An arginine stands out from an exposed strand of the target, a hydrogenase maturation protease from Cyanophyceae. The starting design, a 70-residue minibinder, pairs its own first strand with that strand and lays its first helix against a neighbouring target helix.

Target sequence: MSCNRFLVIGYGNPLRGDDGVGQSVAERVASWQLAGVRSLAVHQLTPELVMELAEAETVIFVDAWIGAFDLETAAIRLEILQRTTPDDPAGHAMDPRTLLVLTELLENHQPQAYQLLIPAQQFEFSEEFSALTQRGMEQALATLKQLFALDQIDFFLQSNQCIDQGRLL

Starting design: MPRELTPEEVRELGAVILQALDQAEASVGDGERAWIEISEFYDPDDDDSVLYELRVKGPNIDAVYVLPLN

Structure prediction before any mutation:
Amino acid sequence: MSCNRFLVIGYGNPLRGDDGVGQSVAERVASWQLAGVRSLAVHQLTPELVMELAEAETVIFVDAWIGAFDLETAAIRLEILQRTTPDDPAGHAMDPRTLLVLTELLENHQPQAYQLLIPAQQFEFSEEFSALTQRGMEQALATLKQLFALDQIDFFLQSNQCIDQGRLL
Amino acid sequence: MPRELTPEEVRELGAVILQALDQAEASVGDGERAWIEISEFYDPDDDDSVLYELRVKGPNIDAVYVLPLN
């Protein structure tokens, strides 16, 4: 069984307005049914996800990003994550950095990791997104589609680590 | 109505995003942060005019790519 080239993990509370955007992105990516791409929508990050990270070459965490945004100029952010990336304060919850540390410790594996942050401003009980977050979600989906389209070509032209000792197709 | 991108345009944007990520990753050391910011702008009078801006941010870098596709 081959590794996943990409693992998408979208997280947040879908009943708290914009906080559901990570899950919505992950659900939409899953619906594309792309080879080599696995996508998970979860309420929160948990240590059991280490097993998923251990099977991926690249992981992209998708989450809401709280800040003071101007709708017309707001940008999504795609951040480089490393084991040594500074931790967020107030962390009693599992975060992406902690998962990366655990994955190296328990599975001796270090996927390339990014966090995709989507501007968010509304967190009332609702299943609807603000206009700000709706726009950011659409940009995030376009960005992921662009990355995955390029990688589908590169996948066939480069050696696949998960198929070592085997014949390259 | 915004036009759909061709498969070639999609690949070109992906390549620039990857280049920007590589640049961000090359700039970040232990305990530091680096990221790219991605935005698009529309001319309200021309549905086919889209500018993509990718900005690479890190401890010693602030670089901008602007990609007009039409």

The arginine is target R77, which forms a salt bridge with binder E37. All swaps are in the binder, and each step is made on the running best and compared with it. Every structure and binding outcome here comes from a model, and none has been measured.

## Step 1: I17E/E25Y/F41L

With I17E/E25Y/F41L, predicted affinity decreases sharply, and the complex cannot be modelled reliably. Binder I17 originally rests on target Q146 and L147, while E25 touches target I80 and hydrogen-bonds to Q112. F41 has no stable contact. A charge beside the target leucine is a plausible cost, though the swaps cannot be separated.

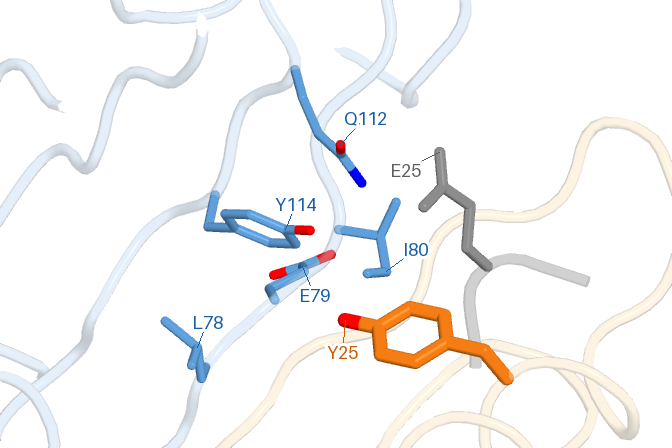
E25Y, laid onto the earlier pose near target I80, Q112 and Y114, with the old side chain gray, the new one orange and target residues blue. The close-ups each come from a single predicted structure, whose polar contacts are dashed; the text counts only contacts that most of the models share.

## Step 2: E25I/I38W

E25I/I38W brings a large decrease in predicted affinity and leaves no dependable pose. In the running best, binder I38 pairs its backbone with target I76 and packs against I76 and T143. Tryptophan may fit poorly there, and isoleucine at 25 cannot keep the side-chain hydrogen bond to target Q112.

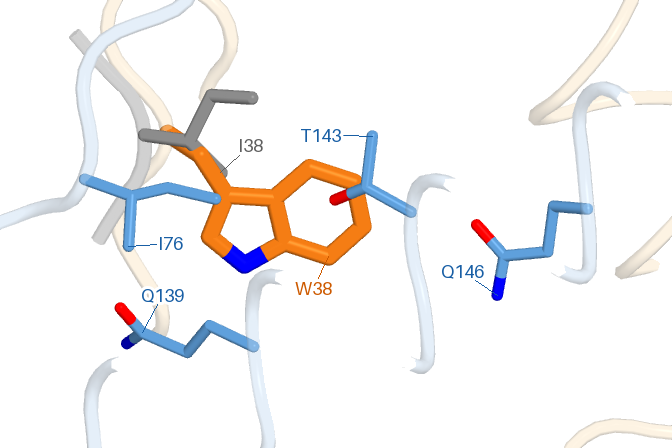
I38W beside target I76, Q139, T143 and Q146.

## Step 3: L13F/F41W

Predicted affinity decreases with L13F/F41W. Binder F13 lies against target Q146 as the leucine did, and position 41 still lacks a lasting contact. Elsewhere, binder L18 and V28 gain packing while I17 and R33 lose some. These exchanges do not clearly explain the result.

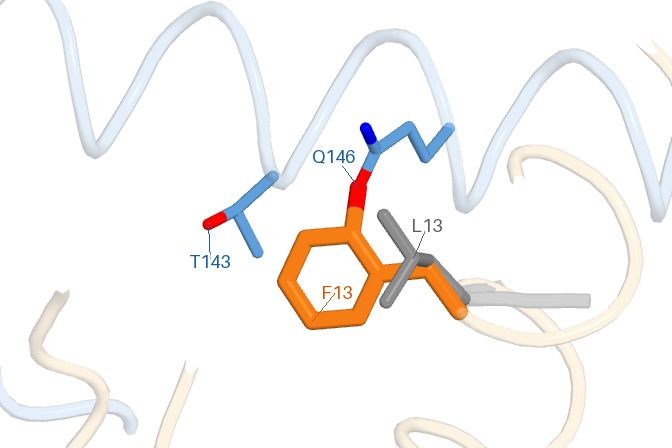
L13F beside target T143 and Q146.

## Step 4: A24V/E32K/R33Q

After A24V/E32K/R33Q, predicted affinity decreases steeply and the binder's placement is uncertain. Binder A24 sits against target I80, where valine might crowd, and E32 only grazes a target loop. Neutral glutamine cannot make binder R33's salt bridge to target E79, one possible reason for the decrease.

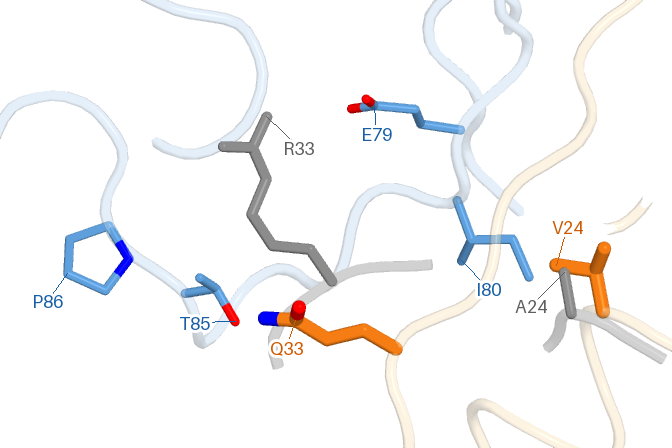
R33Q and A24V near target E79, I80, T85 and P86.

## Step 5: E37R/I38V

For E37R/I38V, predicted affinity decreases greatly, with no trustworthy pose. Arginine at 37 would face target R77 with a like charge in place of a salt bridge. Valine also offers less surface to target I76 and T143. Repulsion is the simplest inference, but either swap could contribute.

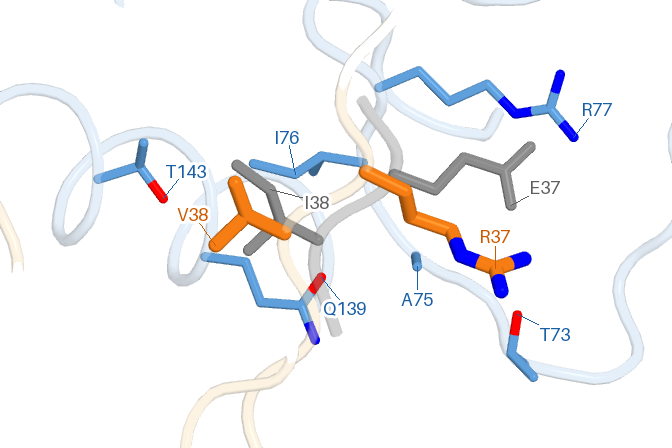
I38V and E37R near target I76, R77 and T143.

## Step 6: V10I/R33I

V10I/R33I decreases predicted affinity by a wide margin. Binder I10 merely brushes target Q146, which valine packed against. I33 still touches target E79 but cannot pair with its charge, and removing a positive charge near target R77 evidently does not compensate. The binder strand also loses contacts with target A75 and R135.

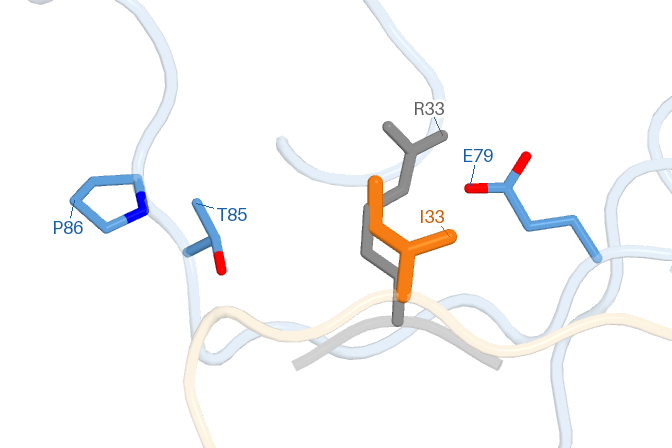
R33I beside target E79, T85 and P86.

## Step 7: R11E/E25G

Predicted affinity holds about level with R11E/E25G, and the swaps are not kept. Position 11 gives up its packing on target I153, while glycine at 25 loses the hydrogen bond to target Q112 and most contact with I80. Those contacts appear dispensable, which points toward the accompanying swaps in steps 1 and 2, though bulk at 25 could still hurt.

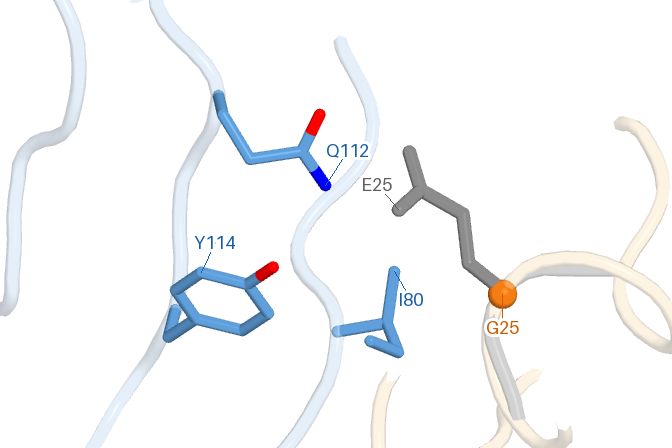
E25G near target I80, Q112 and Y114.

## Step 8: R11Y/E40D

R11Y/E40D leaves predicted affinity essentially unchanged. Binder Y11 covers target L150 as well as I153. D40 retains the backbone hydrogen bond to target R135 and adds a hydrogen bond to Q139. The extra contacts bring no evident gain, and the starting design remains the running best.

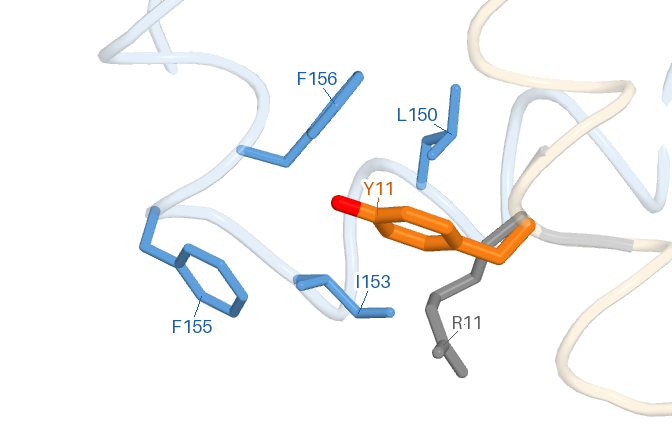
R11Y beside target L150, I153, F155 and F156.

## Step 9: L21F/E32K

A large decrease in predicted affinity follows L21F/E32K, and the model finds no convincing placement. Binder L21 packs against target L78 and Y114, where a rigid ring may not fit. However, E32K also features in step 4, so its charge reversal remains a suspect despite that position's faint contact.

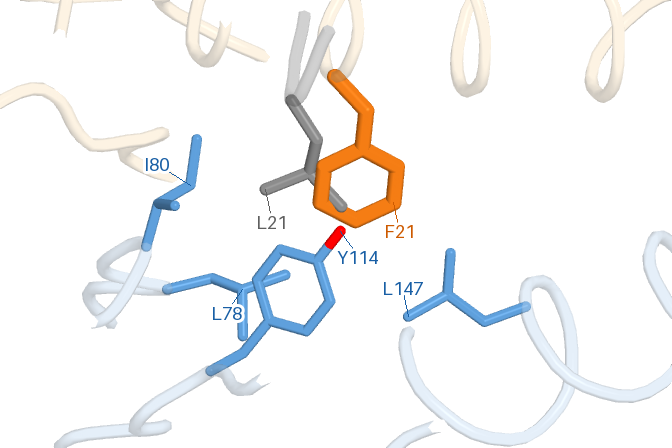
L21F among target L78, I80, Y114 and L147.

## Step 10: V10D/E40A

Predicted affinity increases with V10D/E40A, which becomes the running best. Binder D10 keeps the packing on target Q146 and adds a salt bridge to K145, a natural partner for a carboxylate. A40 loses the backbone hydrogen bond to target R135. The new charge pair is the likelier source of the gain, though neither swap is tested alone.

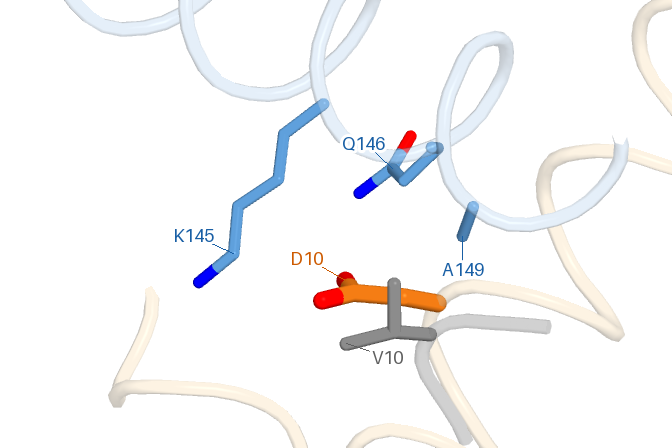
V10D beside target K145, Q146 and A149.

## Step 11: E4Q/I36H

With E4Q/I36H, predicted affinity decreases markedly. Position 4 only skims target K145 either way. Binder H36 preserves the backbone bond to target L78 but loses side-chain packing there, and the E37 salt bridge to target R77 disappears. A polar ring may sit badly beside the leucine and disturb its neighbours.

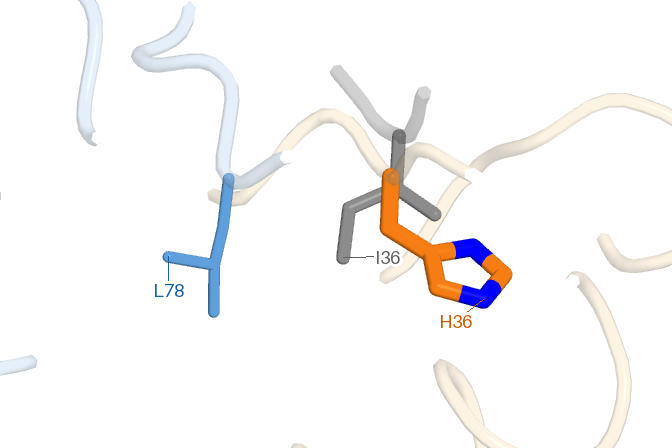
I36H beside target L78.

## Step 12: I17A/L21E/I38T

I17A/L21E/I38T produces a steep decrease in predicted affinity, and no pose is credible. The original binder residues pack on target L147 (from 17), L78 and Y114 (from 21), and I76 and T143 (from 38). Making them all smaller or more polar probably strips too much from the hydrophobic centre.

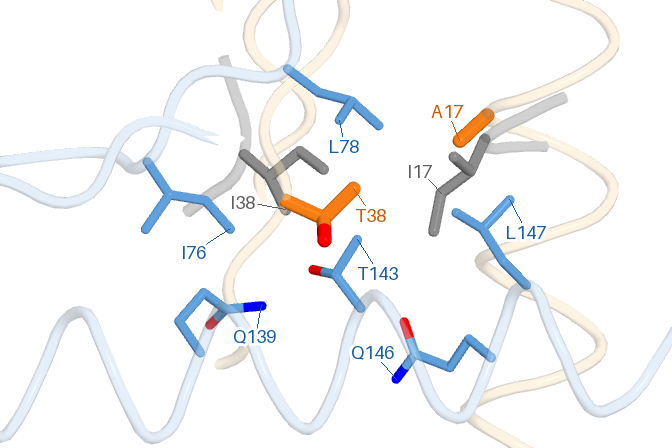
I38T and I17A, laid onto the earlier pose near target I76, T143 and L147.

## Step 13: A15P/I36M/E37Q

Predicted affinity decreases heavily under A15P/I36M/E37Q. Binder M36 keeps both backbone and side-chain contact with target L78, but Q37 offers target R77 a hydrogen bond in place of a salt bridge. The pose shifts, and binder D10 leaves target K145 and Q146. Proline at 15, hardly touching the target, may distort the binder helix.

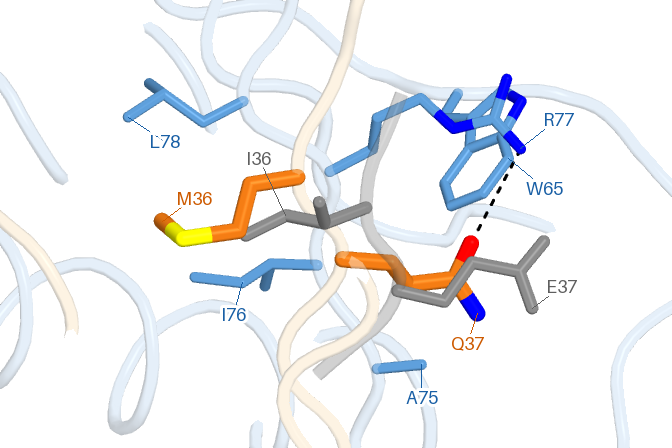
I36M and E37Q near target I76, R77 and L78.

## Step 14: D10Q/V28S

For D10Q/V28S, the decrease in predicted affinity is large. Binder Q10 still lies on target Q146 but has no charge to offer K145, and S28 largely withdraws from target Q82. This fits a benefit from an acid at 10, although the loop swap may share the cost.

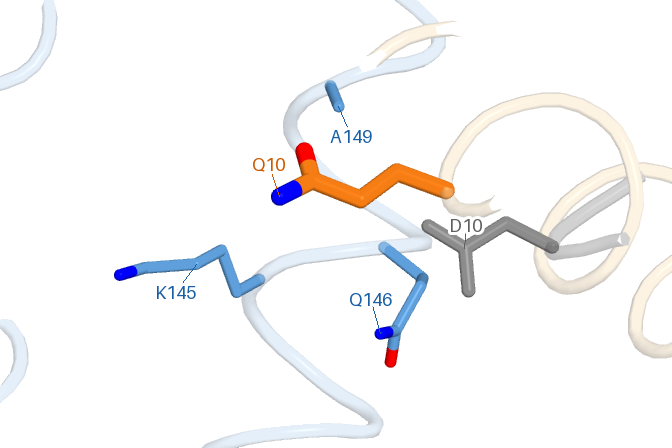
D10Q beside target K145, Q146 and A149.

## Step 15: E4R/L21S

E4R/L21S makes little difference to predicted affinity and is not carried forward. Binder R4 has no settled contact, and S21 trades packing on target L78 and Y114 for a hydrogen bond to Y114. The D10 bridge to target K145 vanishes while binder R33 gains one to target D87, perhaps in compensation. Neither L21 nor the K145 bridge seems indispensable.

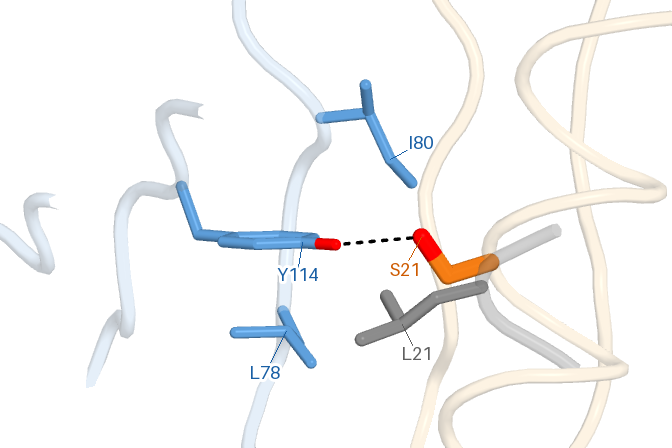
L21S near target L78, I80 and Y114.

## Step 16: E25T/G31A

Predicted affinity stays much the same with E25T/G31A, and the running best stands. Binder T25 only brushes target I80 and Q112, losing the hydrogen bond, and position 31 remains at the fringe. As in step 7, a small residue at 25 is tolerated.

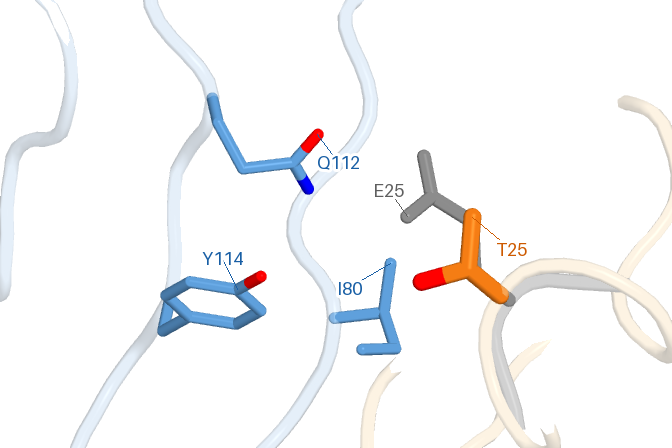
E25T near target I80, Q112 and Y114.

## Step 17: I36V/E37D/S39E

With I36V/E37D/S39E, predicted affinity increases, giving a new running best. Binder V36 keeps the backbone bond to target L78 without the packing, so lost packing alone is unlikely to explain step 11. D37 retains the salt bridge to target R77 and now packs against it. Where serine hardly reached, E39 lies along target T73, A74 and A75 and hydrogen-bonds to the A74 backbone. These added contacts plausibly drive the gain, but no swap is isolated.

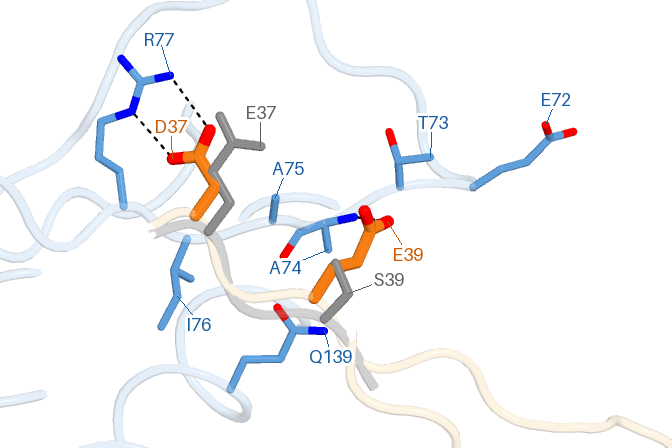
S39E and E37D near target T73, A74, A75 and R77.

## What the target favors

The best design overall carries V10D/I36V/E37D/S39E/E40A. Its interface is modelled with confidence, and its predicted affinity is far above that of the start.

Final design: MPRELTPEEDRELGAVILQALDQAEASVGDGERAWVDIEAFYDPDDDDSVLYELRVKGPNIDAVYVLPLN

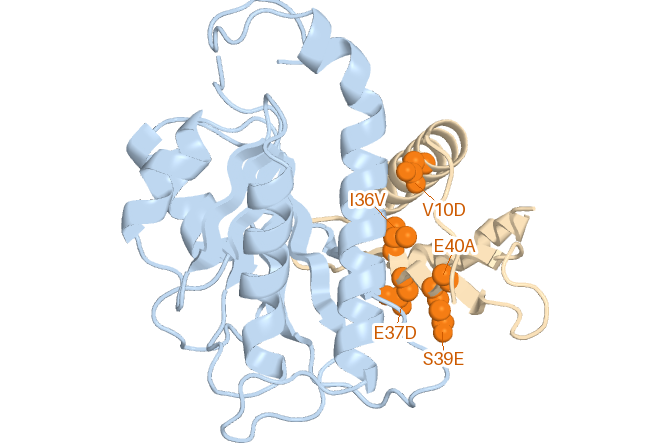
The final complex, with the target pale blue, the binder pale orange and side chains that differ from the start as orange spheres.

The predictions favor backbone pairing of binder 34, 36 and 38 with target I80, L78 and I76. Along that edge they favor valine or isoleucine at binder 36, isoleucine at 38, an acid at 37 for target R77, arginine at 33 for target E79, and glutamate at 39 reaching target A74. Binder W35 rests on target R77 and E79 but is never varied.

On the binder helix, they favor aspartate at 10 facing target K145, with aliphatic residues at 13, 17 and 18 against target Q146, L147 and L150. Binder 11 is permissive, 25 accepts small residues, and 21 accepts leucine or serine.

Most evidence comes from combined swaps, so the cautions are inferences. The predictions argue against removing the charges at binder 10, 33 or 37, replacing I38, and introducing lysine at 32, histidine at 36, phenylalanine or glutamate at 21, glutamate at 17, or proline within the helix.